# Designing a minibinder for a Bacteroidales deaminase-reductase domain protein

The target is a bacterial bifunctional deaminase-reductase C-terminal domain-containing protein from Bacteroidales.

Target sequence: MAKVQMLALQSIDGYMIDNRPELSAVLSDEIAKLRTAATHLLNKDVSLTMLGDWADNEAANITYLIEADNQTAATTDGMFRMGLIDEIVLYTIPVILGRGKRLYQSPLPEISWKCTSTRICTDGTVQAVFRRSN

Starting binder sequence: SILTQNEAKQIIKDFLDKVNSQYSKSMQEKLALKFEAAQEDMDKQIELFAKKYGTPGDNPVLSKENSEELLKMIEELMKAFLRGLEKYIKEHLN

Backbone model:
């Protein structure tokens, strides 16, 4: 079955940061690599019911990517509630915002995630990759 | 026949209510988030279709041809939901 991947940017204190032109060239390059590696780029209008069915019936090398931002927040919330997200690629930008939106909005299921990779990008941003355990 | 957006949403609501009613109260609680998200998703898909192809206003009206296409979409959503639900229960709840 295919992998459903979420790309997310956050502050140290866990507030969502939208992808925008003011981000560093390092982050822009990171995001471009994930977009290029993905088989399908999802947007806010995708049917979550159909996505679940498509992912179940596609090959394991197929990747669906959704980028978490203000436009996709309701969609990613629904994807969490339906158990559709297999992997989170999380970039923690070294700033404290003190306020904002979280990456999730609804009460979410308590499920375990495994950190499969971490690294420090050249601009000081920390990337961590989490896969859903079950 | 000719559908409005609200009639199409009622078809989805009746389907999800019927499927949910086949489960015990305990199972309904375990599946609540999944049914809520499915209702929201299917309503959104109907709204997107009706906005694109229907008349202006709160409750777009579809042509006969587009009503038939919407019913096909609804049938595919129903089938996909049932397959996903059966898999979810087998893998996570039994």

All structures and outcomes here are predictions from a structural model, and none has been verified by experiment.

## The target's S47–T49 stretch

Trial 1. Is D41W predicted to reduce binding relative to the parent, the best design so far?

Result: Yes, greatly, so the starting design remains the parent. On binder helix 2, D41 hydrogen-bonds to target S47 and T49, including the backbone at L48 and T49, and rests against S47 and L48. With tryptophan, the model cannot place the binder reliably. A bulky ring probably neither fits here nor replaces the carboxylate's bonds.

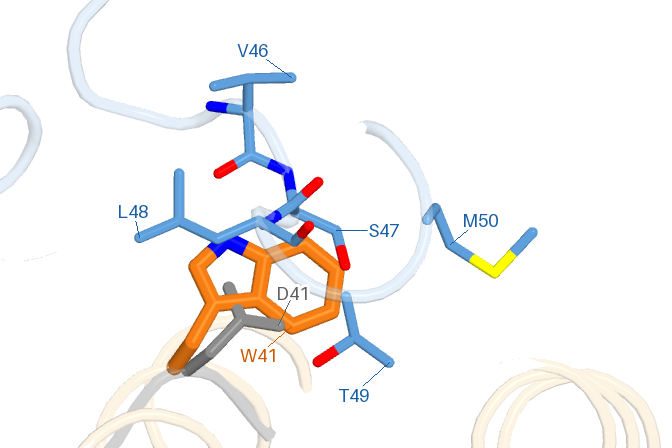
D41W laid onto the parent's pose beside target V46–M50, with the old side chain gray, the new one orange and target residues blue. Each close-up shows one of several predicted models, with close polar atoms joined by dashes; the text goes by what most predictions agree on, which may be fewer bonds.

## The target's D53 and R81

Trial 2. Does R83S reduce the binder's predicted affinity?

Result: Yes, it lowers it. R83, on binder helix 3, forms a salt bridge with target D53. Serine, short and uncharged, only grazes that aspartate.

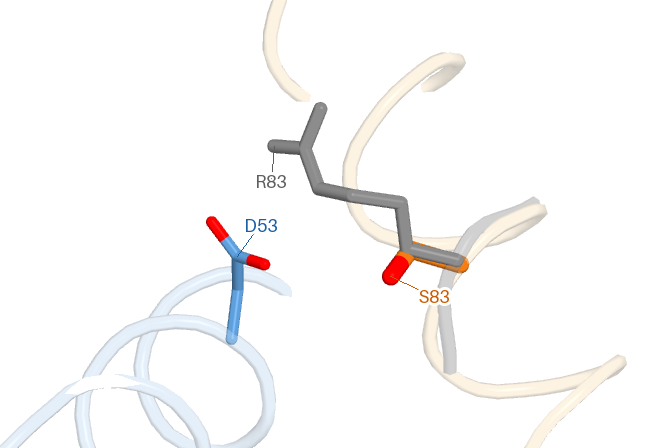
R83S beside target D53.

Trial 3. Is R83V expected to improve binding, or is it a liability?

Result: It's a predicted liability. Valine makes no lasting contact with the target. Since a polar and a nonpolar replacement both fall short, arginine's reach and charge probably matter, and R83 stays.

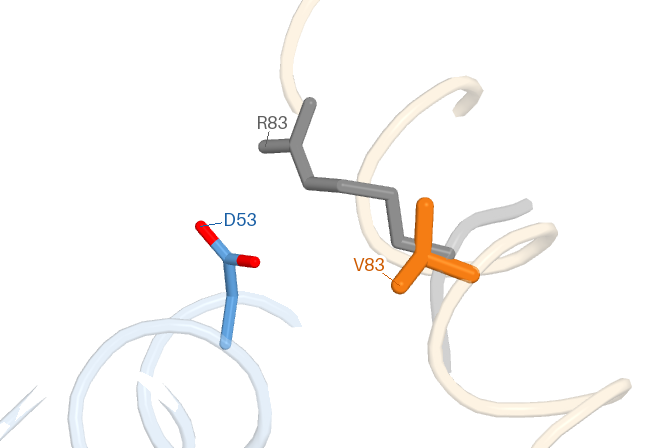
R83V beside target D53.

Trial 4. Would E36M likely compromise the binder's hold?

Result: Yes, the predicted hold weakens. E36, on binder helix 2, just brushes target R81, and methionine keeps no regular contact. Binder A37 also loses its packing on R81, although binder K34 gains a hydrogen bond to target M82's backbone and binder K44 settles against target D45. Even a loosely paired negative charge may help near R81.

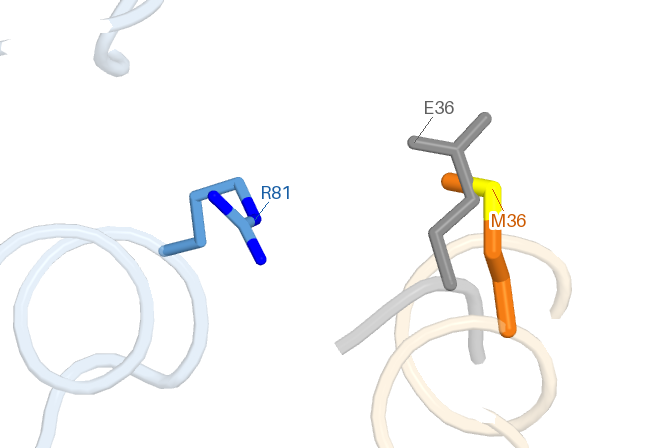
E36M beside target R81.

## Packing surfaces of helices 2 and 3

Trial 5. Where does the model sort H92F: stronger binder, weaker binder, or no change?

Result: Stronger binder in the prediction, and it becomes the parent. Near the end of binder helix 3, histidine only skims target R132 and N134, whereas phenylalanine packs against G83, I111 and R132. Binder L77 also gains contact with target T49, and binder Y88 with target M82. The more hydrophobic ring seems to seat this helix better.

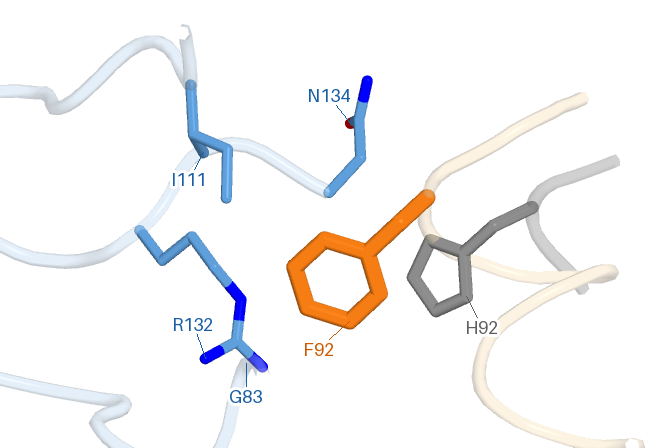
H92F with target G83, I111, R132 and N134.

Trial 6. Does A80I reduce modelled binding?

Result: Yes, sharply. On binder helix 3, both alanine and isoleucine lie against target T49, M50 and D53. Binder E36 gains a salt bridge to target R81, but binder Y88 leaves target M82. The contacts hardly explain so large a drop, though a branched side chain may crowd a spot that alanine already fills.

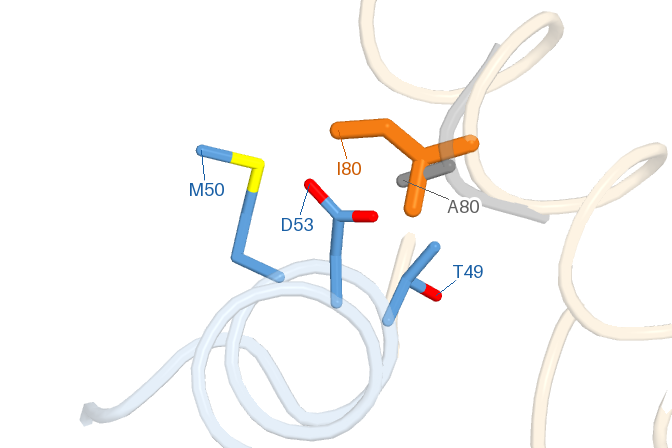
A80I against target T49, M50 and D53.

Trial 7. Does A38L reduce the binder's computed affinity?

Result: Yes, by a wide margin. A38, on binder helix 2, scarcely reaches target M82, while leucine presses on both T49 and M82. Yet binder L33, Y88 and F92 lose their packing on target P109, M82 and G83, respectively. The added bulk probably props the surfaces apart, so a local gain costs contacts elsewhere.

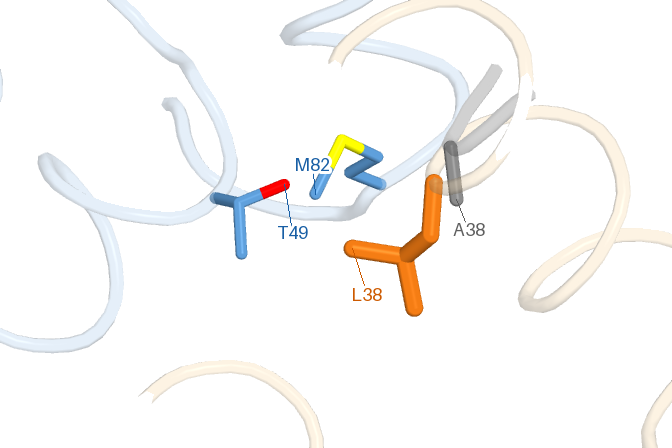
A38L beside target T49 and M82.

## Charged positions on the binder

Trial 8. Does K64E improve predicted binding, or is it a liability?

Result: Neither; it is about neutral in the model and is not kept. Neither residue at this position on binder helix 3 maintains contact with the target, which likely explains why reversing the charge matters so little.

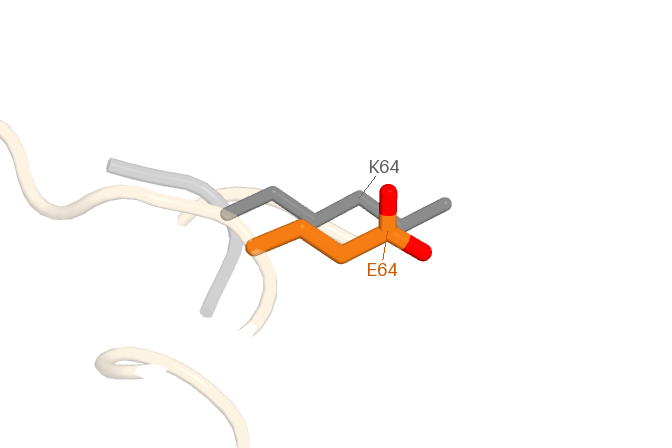
K64E, with no target residue near enough to be drawn.

Trial 9. Would D41K likely compromise the binder's hold?

Result: Yes, severely in the prediction. The model again finds no dependable placement. Lysine cannot accept the hydrogen bonds that aspartate can from the target's S47–T49 stretch. Together with D41W, this suggests a site that needs a compact acceptor.

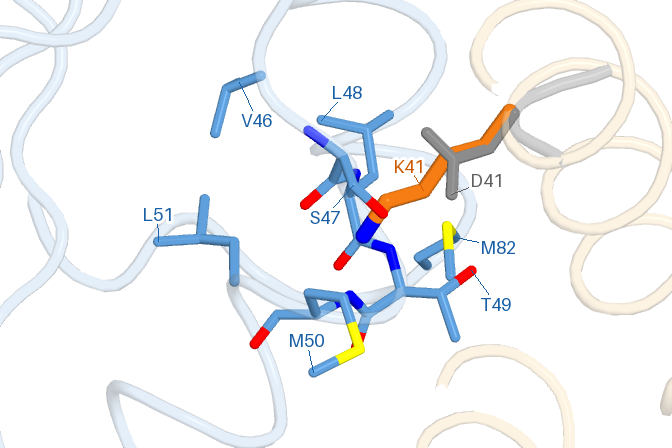
D41K laid onto the parent's pose, with target V46–L51 and M82.

Trial 10. Which bin does E36K fall into: stronger binder, weaker binder, or no change?

Result: A much weaker binder, as predicted by the model. Both side chains only graze target R81, so contacts alone do not explain the loss. Charge offers a plausible reading: methionine removed an attraction to the arginine, and lysine adds repulsion.

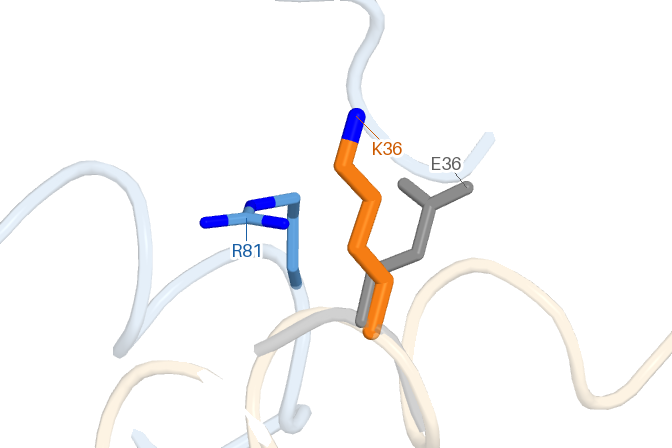
E36K beside target R81.

## Around the target's M82

Trial 11. Is Y88M predicted to reduce binding?

Result: Yes, substantially. Y88, on binder helix 3, rests on target M82, but methionine finds no stable contact. Binder F92 also comes away from target G83 and I111, and binder L77 from target T49. The rigid ring may support the seating of the whole helix.

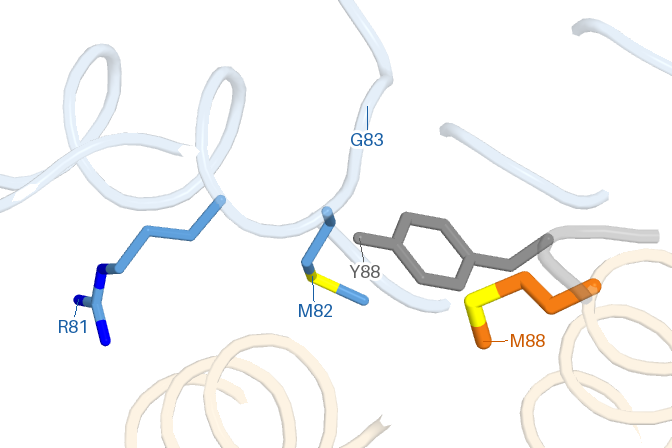
Y88M with target R81, M82 and G83.

Trial 12. Does A38I reduce the binder's expected affinity?

Result: Yes, the prediction is lower, though the drop is smaller than with leucine. Isoleucine packs on target M82, which alanine hardly reaches, and binder K44 gains a hydrogen bond to target T75. However, binder A80, Y88 and F92 lose contact with target T49, M82 and G83, respectively. Both larger residues at position 38 seem to unsettle helix 3.

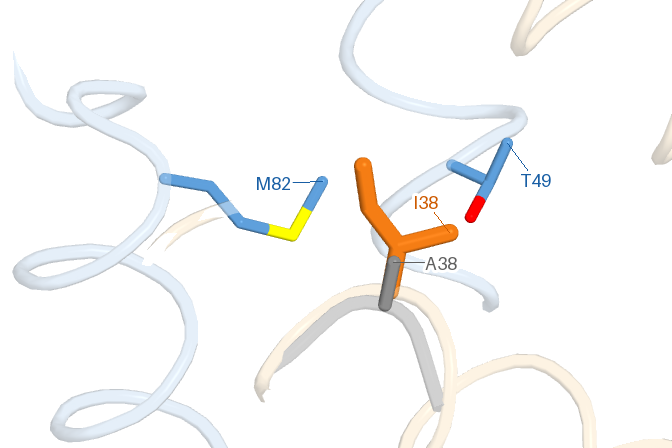
A38I beside target T49 and M82.

Trial 13. In the model, does K34Y improve binding, or is it a liability?

Result: It improves predicted binding and joins H92F in the parent. On binder helix 2, lysine and tyrosine both pack on target M82, so no new partner accounts for the gain. An aromatic face may suit methionine better than a flexible chain does, and removing a positive charge near target R81 could also help.

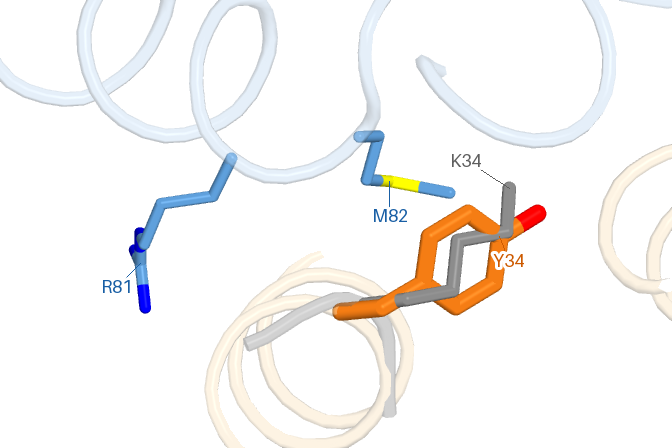
K34Y with target R81 and M82.

## Along helix 2 and at the end of helix 3

Trial 14. Would Q45Y likely compromise the binder's hold?

Result: Yes, the modelled hold weakens greatly. Q45, on binder helix 2, hydrogen-bonds to target D45's backbone and lies against S47. Tyrosine instead meets target W54, and the binder shifts position. Binder D41 loses its hydrogen bond to target S47, binder M42 its packing on target T49, and binder K44 its salt bridge to target D45. Glutamine probably helps keep the helix aligned with this loop.

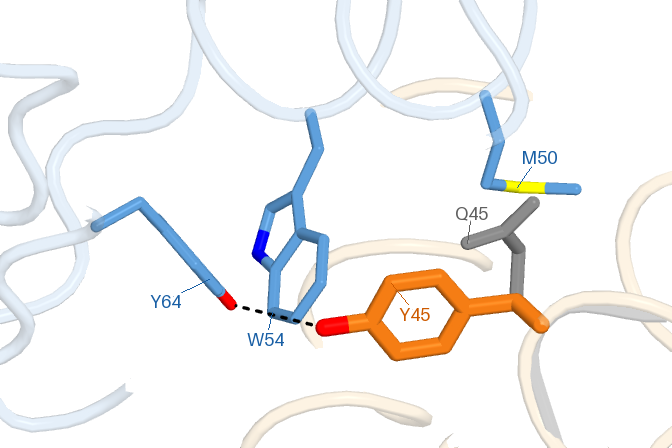
Q45Y, with the parent laid onto the new pose, near target M50, W54 and Y64.

Trial 15. How does Y34F sort: stronger binder, weaker binder, or no change?

Result: Essentially no predicted change, so the parent keeps Y34. Phenylalanine lies on target M82 as tyrosine does, suggesting that the hydroxyl contributes little.

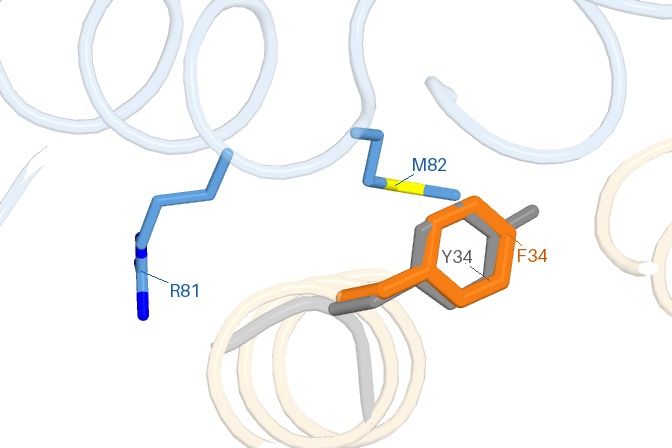
Y34F with target R81 and M82.

Trial 16. Does F92Y reduce computed binding?

Result: No, predicted binding roughly holds, and F92 stays. Tyrosine preserves the packing on target G83, I111 and R132 and adds hydrogen bonds to R132 and the backbone of G83. These may merely repay the cost of taking the hydroxyl out of water.

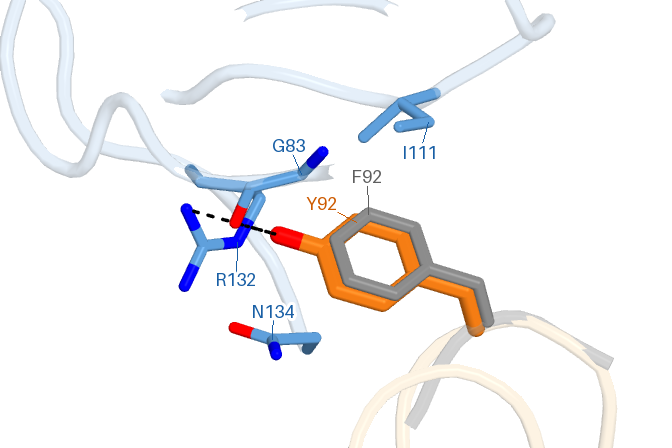
F92Y with target G83, I111, R132 and N134.

Trial 17. Does E40H reduce the binder's predicted affinity?

Result: No, it leaves it about as is, and the parent is unchanged. E40, on binder helix 2, forms a salt bridge with target R81, while histidine has no persistent contact. The contacts do not explain why this bridge is dispensable when the neighboring E36 is so sensitive.

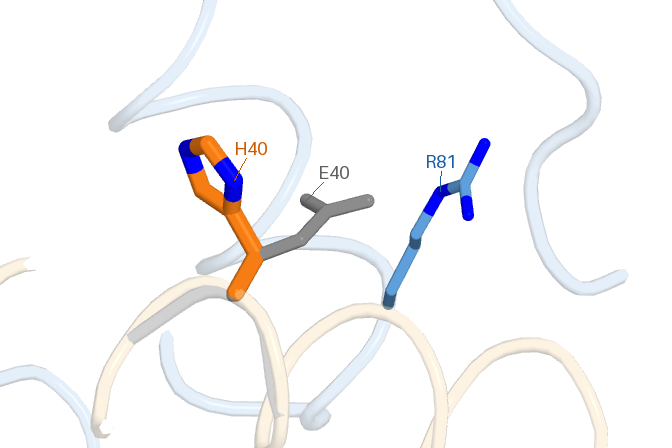
E40H beside target R81.

Trial 18. Is A37L expected to improve binding, or is it a liability?

Result: It's a major predicted liability. A37, on binder helix 2, nestles against target R81 and M82, and leucine retains only M82. Binder L33 loses target L108, binder M42 loses target T49, and binder K44 loses its salt bridge to target D45. Losses so widely spread suggest that leucine pushes the helix out of place.

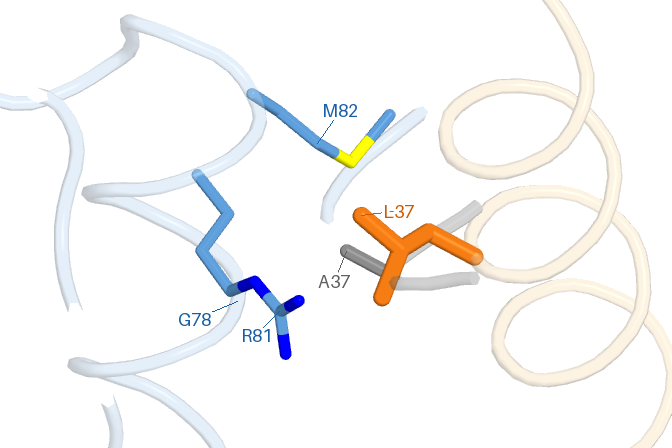
A37L with target G78, R81 and M82.

## The whole interface

The best design carries K34Y/H92F. It is predicted to bind far better than the starting design, and its interface is modelled with confidence.

Final binder sequence: SILTQNEAKQIIKDFLDKVNSQYSKSMQEKLALYFEAAQEDMDKQIELFAKKYGTPGDNPVLSKENSEELLKMIEELMKAFLRGLEKYIKEFLN

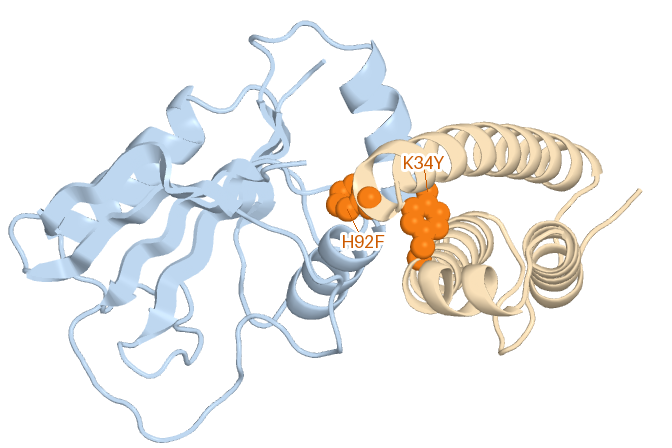
The final complex, with the target pale blue, the binder pale orange and the side chains that differ from the start as orange spheres.

The predictions favor a polar anchor on binder helix 2, with D41 bonded to target S47–T49 and Q45 to the backbone of target D45. They also favor aromatic rings at binder positions 34 and 88 against target M82, and at 92 against target G83, I111 and R132. Phenylalanine and tyrosine serve about equally at 34 and 92.

Among the binder's charges, the model prefers R83 opposite target D53 and E36 near target R81, while E40 and K64 each tolerate the replacement tried. Binder L33, M42, K44, L48, L77 and K87 also touch the target, but their preferences are untested.

The predictions argue against enlarging the binder's alanines at 37, 38 and 80, replacing its anchor residues with bulky rings, or putting a positive charge at 36 or 41. This target appears to want small side chains where the helices sit close, and aromatic rings where there is room for them.